User: The target is the cAMP-activated global transcriptional regulator CRP from Escherichia coli O157:H7.

Target sequence: MVLGKPQTDPTLEWFLSHCHIHKYPSKSTLIHQGEKAETLYYIVKGSVAVLIKDEEGKEMILSYLNQGDFIGELGLFEEGQERSAWVRAKTACEVAEISYKKFRQLIQVNPDILMRLSAQMARRLQVTSEKVGNLAFLDVTGRIAQTLLNLAKQPDAMTHPDGMQIKITRQEIGQIVGCSRETVGRILKMLEDQNLISAHGKTIVVYGTR

Starting minibinder: SGKYKREAKWMTRLLKKFIRRVFKKNPEMAQALIDFYDKYAGPYIGQDDPDSFNKFPFVMDAVIDIVMLFV

Predicted complex (target, then binder):
């Protein structure tokens, strides 16, 4: 949709006019884990890191958030909760801050601001869904690769200069690993592009096996 | 060296603690997500090699993104 770069965004400008804009130097902390959640944040400029710490203070970065991102939006629906992570400026930042109470009042005056928050949540859900889908694909890839290796070790596999040759269809592989023939086809092409196999029809050469 | 194995275990411990904190009022959800994580990350965590460590972040990133929907 609109990226908001050179064009005016009257809803965003109106929203920001009701916020307090804070400047955070690089490495300064915006949100401390354990603080009561009372404030919604919006990154006007810069980037932040969301992180957690072990008992000795060693940090693990969970995520980065950038210009145009809301922070702490769940507290809008579950007010009074404690912040579950630290948020620290990665770069110098300008951050708009507004209490949850006041933000709810703004929604009643101009609900388009809620549509902006909802759009962000929808985008995050879409990205998350794609990542989860990739995990299922990666898991199937491993099962297909293992299946090919197992077949290459069977007595009916034929020797080949580059490894072992087997005969199996994409449909048969899919039945073994529990996925569609089309998914098998995509994975076989990926393995071939990585120079791990050669696949021509139902004939597959598994490299490095003998 | 054991570096990859130790780092993955450290990250896993912190992630599980974070999950339980976010879903403090819904421990069944916390456990379901931990079980999901263990299923997909488990094969890679015990391995001390770069291939396993390269696949591990995809699982961790997906789980983190799920949890961040509730943060």
């Amino acid at each position: 949709m609109v990226l908001g770069k050179p064009q005016t965004d009257p809803t965003l400008e109106w929203f920001l006019s009701h916020c307090h804009i804070h400047k955070y130097p690089s490495k300064s902390t915006l949100i401390h884990q354990g603080e009561k959640a009372e404030t919604l944040y919006y990154i006007v400029k810069g980037s932040v890191a969301v992180l957690i710490k072990d008992e000795e203070g060693k940090e693990m970065i969970l995520s980065y958030l950038n210009q145009g991102d809301f922070i702490g939006e769940l507290g809008l629906f579950e007010e009074g909760q404690e912040r579950s992570a630290w948020v620290r400026a990665k770069t110098a930042c300008e951050v708009a801050e507004i209490s949850y109470k006041k933000f709810r009042q703004l929604i009643q005056v101009n609900p388009d601001i809620l549509m902006r928050l909802s759009a962000q949540m929808a985008r995050r859900l879409q990205v998350t869904s794609e990542k989860v889908g990739n995990l299922a694909f990666l898991d199937v890839t491993g099962r297909i690769a293992q299946t090919l290796l197992n077949l290459a070790k069977q007595p009916d596999a034929m020797t080949h200069p580059d490894g072992m040759q087997i005969k199996i269809t994409r449909q048969e592989i899919g039945q073994i690993v529990g996925c569609s023939r089309e998914t098998v086809g995509r994975i076989l092409k990926m393995l071939e592009d990585q120079n791990l196999i050669s696949a021509h029809g139902k004939t597959i050469v598994v490299y490095g096996t003998r | 060296s054991g570096k990859y194995k130790r780092e993955a275990k450290w990250m896993t411990r912190l992630l599980k603690k974070f999950i339980r904190r976010v879903f403090k009022k819904n421990p069944e959800m916390a456990q379901a997500l931990i079980d999901f994580y263990d299923k997909y990350a488990g094969p890679y965590i015990g391995q001390d090699d770069p291939d396993s460590f390269n696949k591990f972040p995809f699982v961790m990133d997906a789980v983190i993104d799920i949890v961040m929907l509730f943060v």

All structures and binding outcomes here are computed predictions, not measurements.

What does P43K do to the binder?

Advisor: Predicted affinity is about unchanged. P43, in helix 2, has no stable target contact, whereas lysine forms a salt bridge with target D139. Binder Y40 loses its contact with that same aspartate, so gains and losses may cancel. The starting design stays.

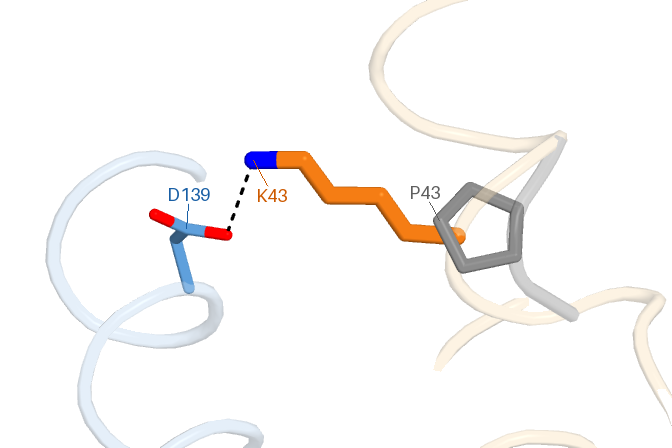
P43K near target D139, with the old binder overlaid on the new pose, the old side chain gray, the new one orange and the target blue. Dashes in these pictures mark polar contacts in a single prediction; a bond that most other predictions lack is treated as absent in the text.

User: What about L14R/L15I in helix 1?

Advisor: Predicted affinity decreases, so the pair is dropped. L14 rests against target I52, D54 and M60, and arginine loses I52. Position 15 only grazes the target either way. A charged side chain may suit the hydrophobic I52 poorly, though this design cannot separate the substitutions.

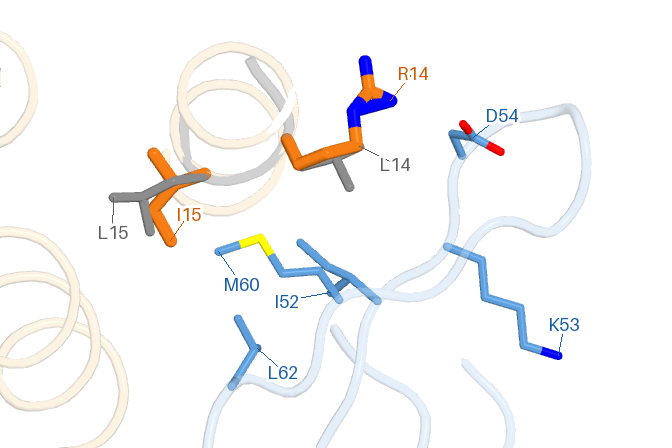
L14R/L15I with target I52, K53, D54, M60 and L62.

User: And L14W?

Advisor: This design shows a large decrease in predicted affinity and is discarded. No reliable pose emerges, so there are no new contacts to interpret. Tryptophan may be too bulky for leucine's place against target I52, D54 and M60.

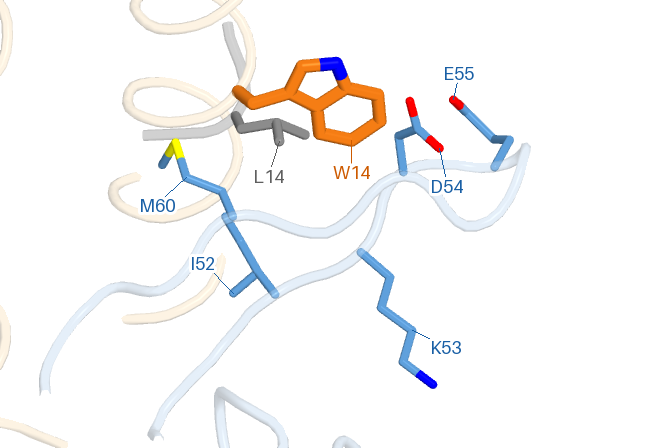
L14W with target I52, K53, D54, E55 and M60.

User: How does D65T/L69Y in helix 3 fare?

Advisor: It decreases predicted affinity, and neither substitution is kept. Threonine still touches target T128 and K131, but a hydrogen bond replaces aspartate's salt bridge to K131. Tyrosine meets target M121 instead of leucine's partners R124, L125 and T128. Either change could be responsible.

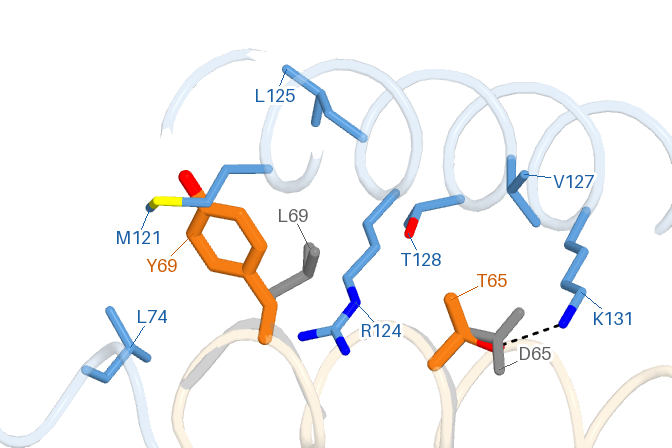
D65T/L69Y with target residues including M121, R124, L125, T128 and K131.

User: What happens with A62F?

Advisor: Predicted affinity decreases, so alanine stays. A62, in helix 3, lies against target K131 and L135. Phenylalanine keeps L135 and trades K131 for T128 and V132, while binder V59 loses target L135 and binder D65 loses target T128. The ring may crowd out its neighbours.

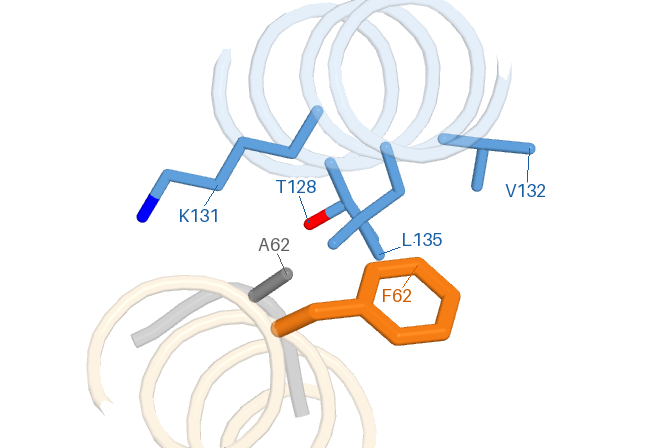
A62F with target T128, K131, V132 and L135.

User: And a design with L69P?

Advisor: There is little change in predicted affinity, and it is not adopted. Proline touches target L74 in place of R124, L125 and T128, so leucine's particular contacts seem dispensable. Proline usually disrupts helices, but may cost little this near the chain's end.

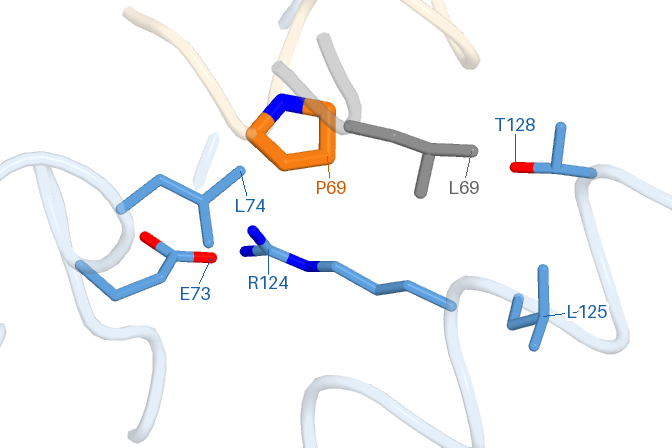
L69P with target E73, L74, R124, L125 and T128.

User: What does F18L do in helix 1?

Advisor: Predicted affinity holds about level. Leucine reaches the same target residues as phenylalanine, I52, L62 and S84, suggesting that this largely hydrophobic patch does not require an aromatic ring. The best design so far retains F18.

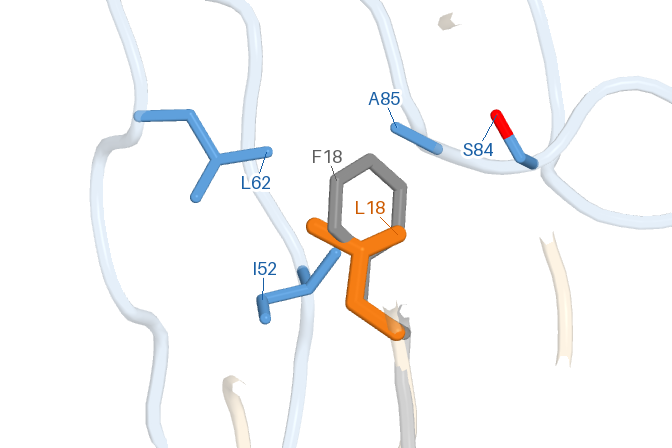
F18L with target I52, L62, S84 and A85.

User: What about reversing a charge with K16E?

Advisor: It leaves predicted affinity essentially where it was, and is not kept. Neither side chain at this helix 1 position makes a lasting target contact, which may be why the charge matters little.

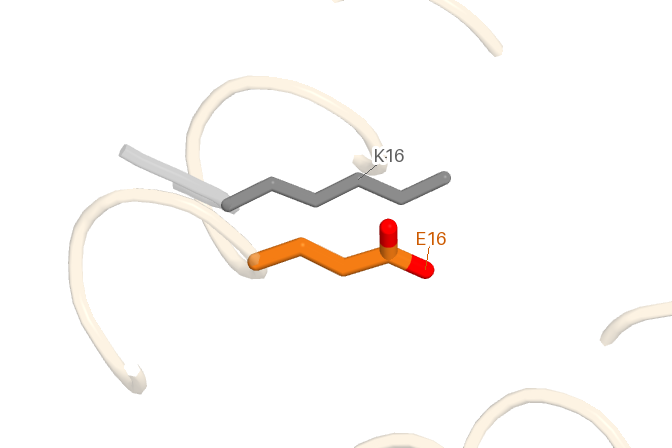
K16E, with no target residue near enough to draw.

User: How does F70D compare?

Advisor: Predicted affinity decreases, so F70 remains. At the end of helix 3, phenylalanine only brushes target L74, and aspartate lightly touches L74, R83 and S84. Elsewhere, binder R21, I66 and L69 lose packing against target S84, V132 and R124, respectively, although other contacts form. The cost may be indirect.

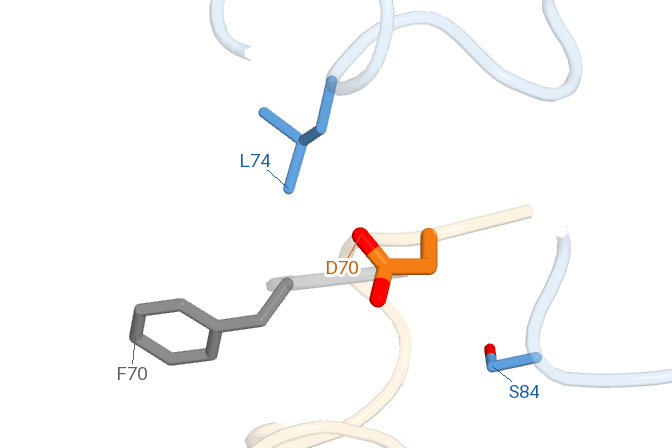
F70D near target L74 and S84, with the old binder overlaid on the new pose.

User: And F18V?

Advisor: With valine, predicted affinity decreases, and the design is set aside. It keeps phenylalanine's contact with target I52 but loses L62 and S84. Since leucine preserves these contacts and is tolerated, valine is probably too short to span the patch.

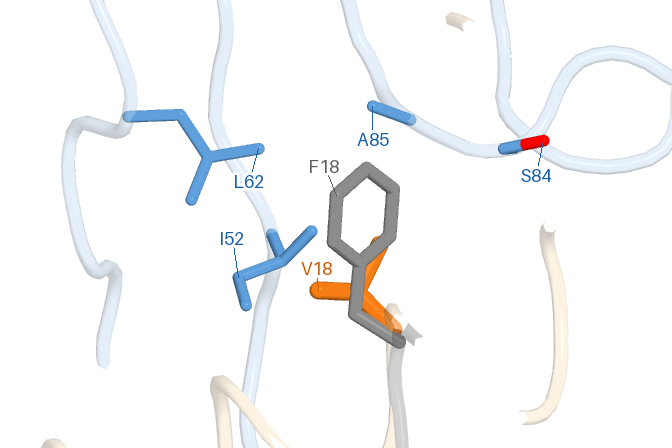
F18V with target I52, L62, S84 and A85.

User: What does I45E do in helix 2?

Advisor: Predicted affinity increases, making this the best design so far. Neither isoleucine nor glutamate steadily touches the target, so direct contacts do not explain it. Elsewhere, binder K55 gains a salt bridge to target D139 as binder Y40 leaves it, and binder M68 meets target L62. These shifts may contribute.

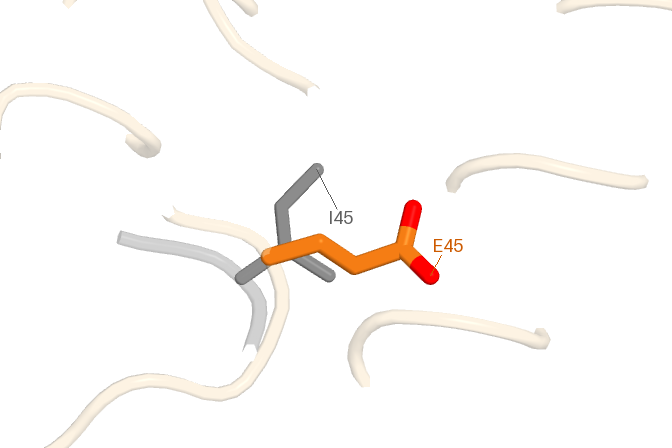
I45E, with no target residue close enough to show.

User: What happens when Y37L/D65S is added?

Advisor: The pair increases predicted affinity and is carried forward with I45E. Position 37, in helix 2, has no stable target contact before or after. At 65, serine gives up the salt bridge to target K131 and hydrogen-bonds to target T128 through both side chain and backbone. A small polar residue may fit well there, but neither substitution can be credited alone.

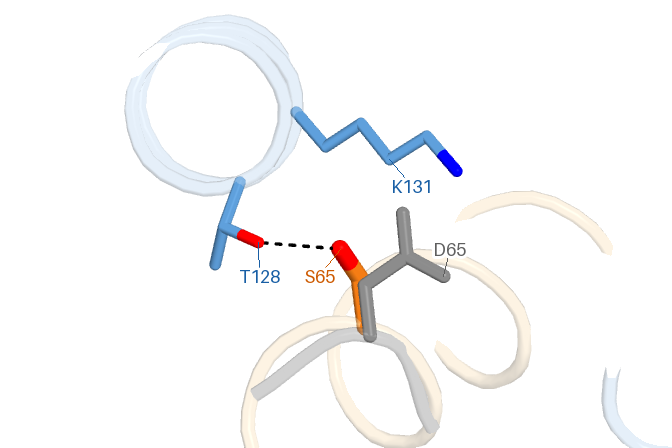
D65S with target T128 and K131.

User: And P43K/P57L on that design?

Advisor: A slight increase in predicted affinity makes this the best design so far. Unlike proline, K43 forms a salt bridge with target D139. Position 57, in helix 3, makes no steady contact either way, while binder V59 picks up target L135. P43K alone is neutral in the starting design, so the gain may depend on P57L or the intervening substitutions.

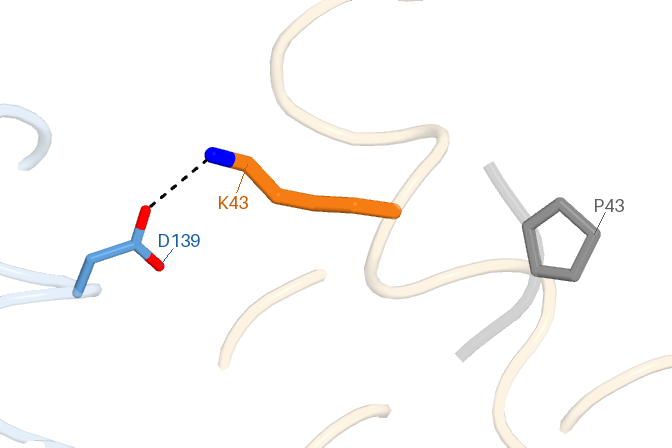
P43K beside target D139, with the old binder superposed on the new pose.

User: What about L33V?

Advisor: Predicted affinity increases slightly, and the substitution is kept. Neither residue at this helix 2 position contacts the target consistently, so the interface offers no explanation. Altered packing within the binder is one possibility.

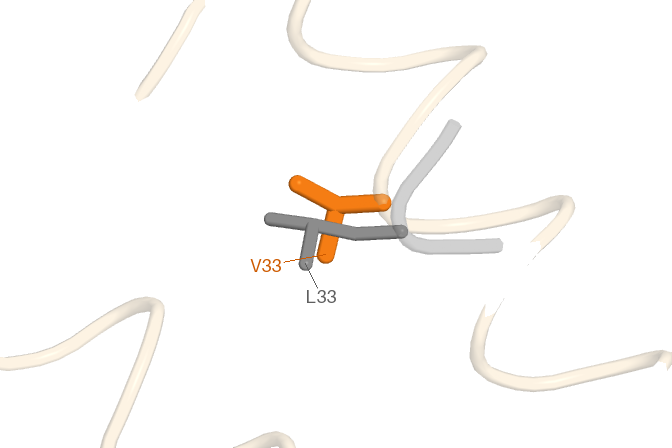
L33V, with no target residue within drawing distance.

User: How does W10A fare?

Advisor: It decreases predicted affinity, so tryptophan stays. W10, in helix 1, hydrogen-bonds to target D54 and lies against K58, E59 and M60. Alanine holds none of these contacts, probably because it lacks both the broad ring and its hydrogen-bond donor.

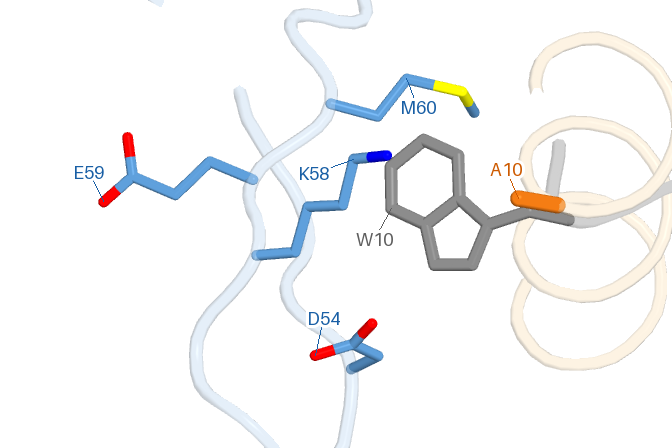
W10A with target D54, K58, E59 and M60.

User: Which design is best overall?

Advisor: The one carrying L33V/Y37L/P43K/I45E/P57L/D65S. It shows a large increase in predicted affinity over the start, and its interface is modelled with confidence.

Final sequence: SGKYKREAKWMTRLLKKFIRRVFKKNPEMAQAVIDFLDKYAGKYEGQDDPDSFNKFLFVMDAVISIVMLFV

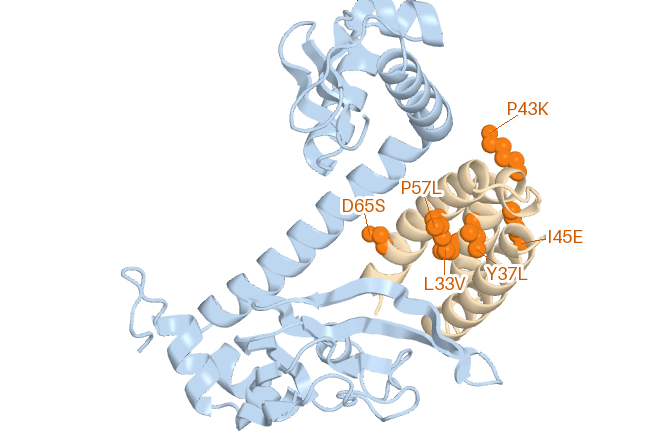
The final complex, with the target pale blue, the binder pale orange and side chains that differ from the start as orange spheres.

User: What does this target want from a binder?

Advisor: The predictions favor a hydrophobic face on helix 1 against target I52, M60 and L62: tryptophan at 10, leucine at 14, and phenylalanine or leucine at 18. Polar contacts surround it in the final model, though no substitution tests them: binder E7 pairs with target K58, binder R13 and K17 with target E55, and binder R21 with target Q33 and S84.

Along the target helix from R124 to D139, they favor a small alanine at binder position 62, with binder F58, V59 and I66 covering the hydrophobic stretch of target V132, L135 and L138. The best design also has S65 hydrogen-bonding to target T128 and lysines at 43 and 55 pairing with target D139, although none is shown to help alone. Positions without steady contacts matter too, as binder E45 and, slightly, V33 are favored.

The predictions argue against tryptophan at 14 above all, and also against shrinking 10 to alanine or 18 to valine, phenylalanine at 62, aspartate at 70, and the pairs L14R/L15I and D65T/L69Y.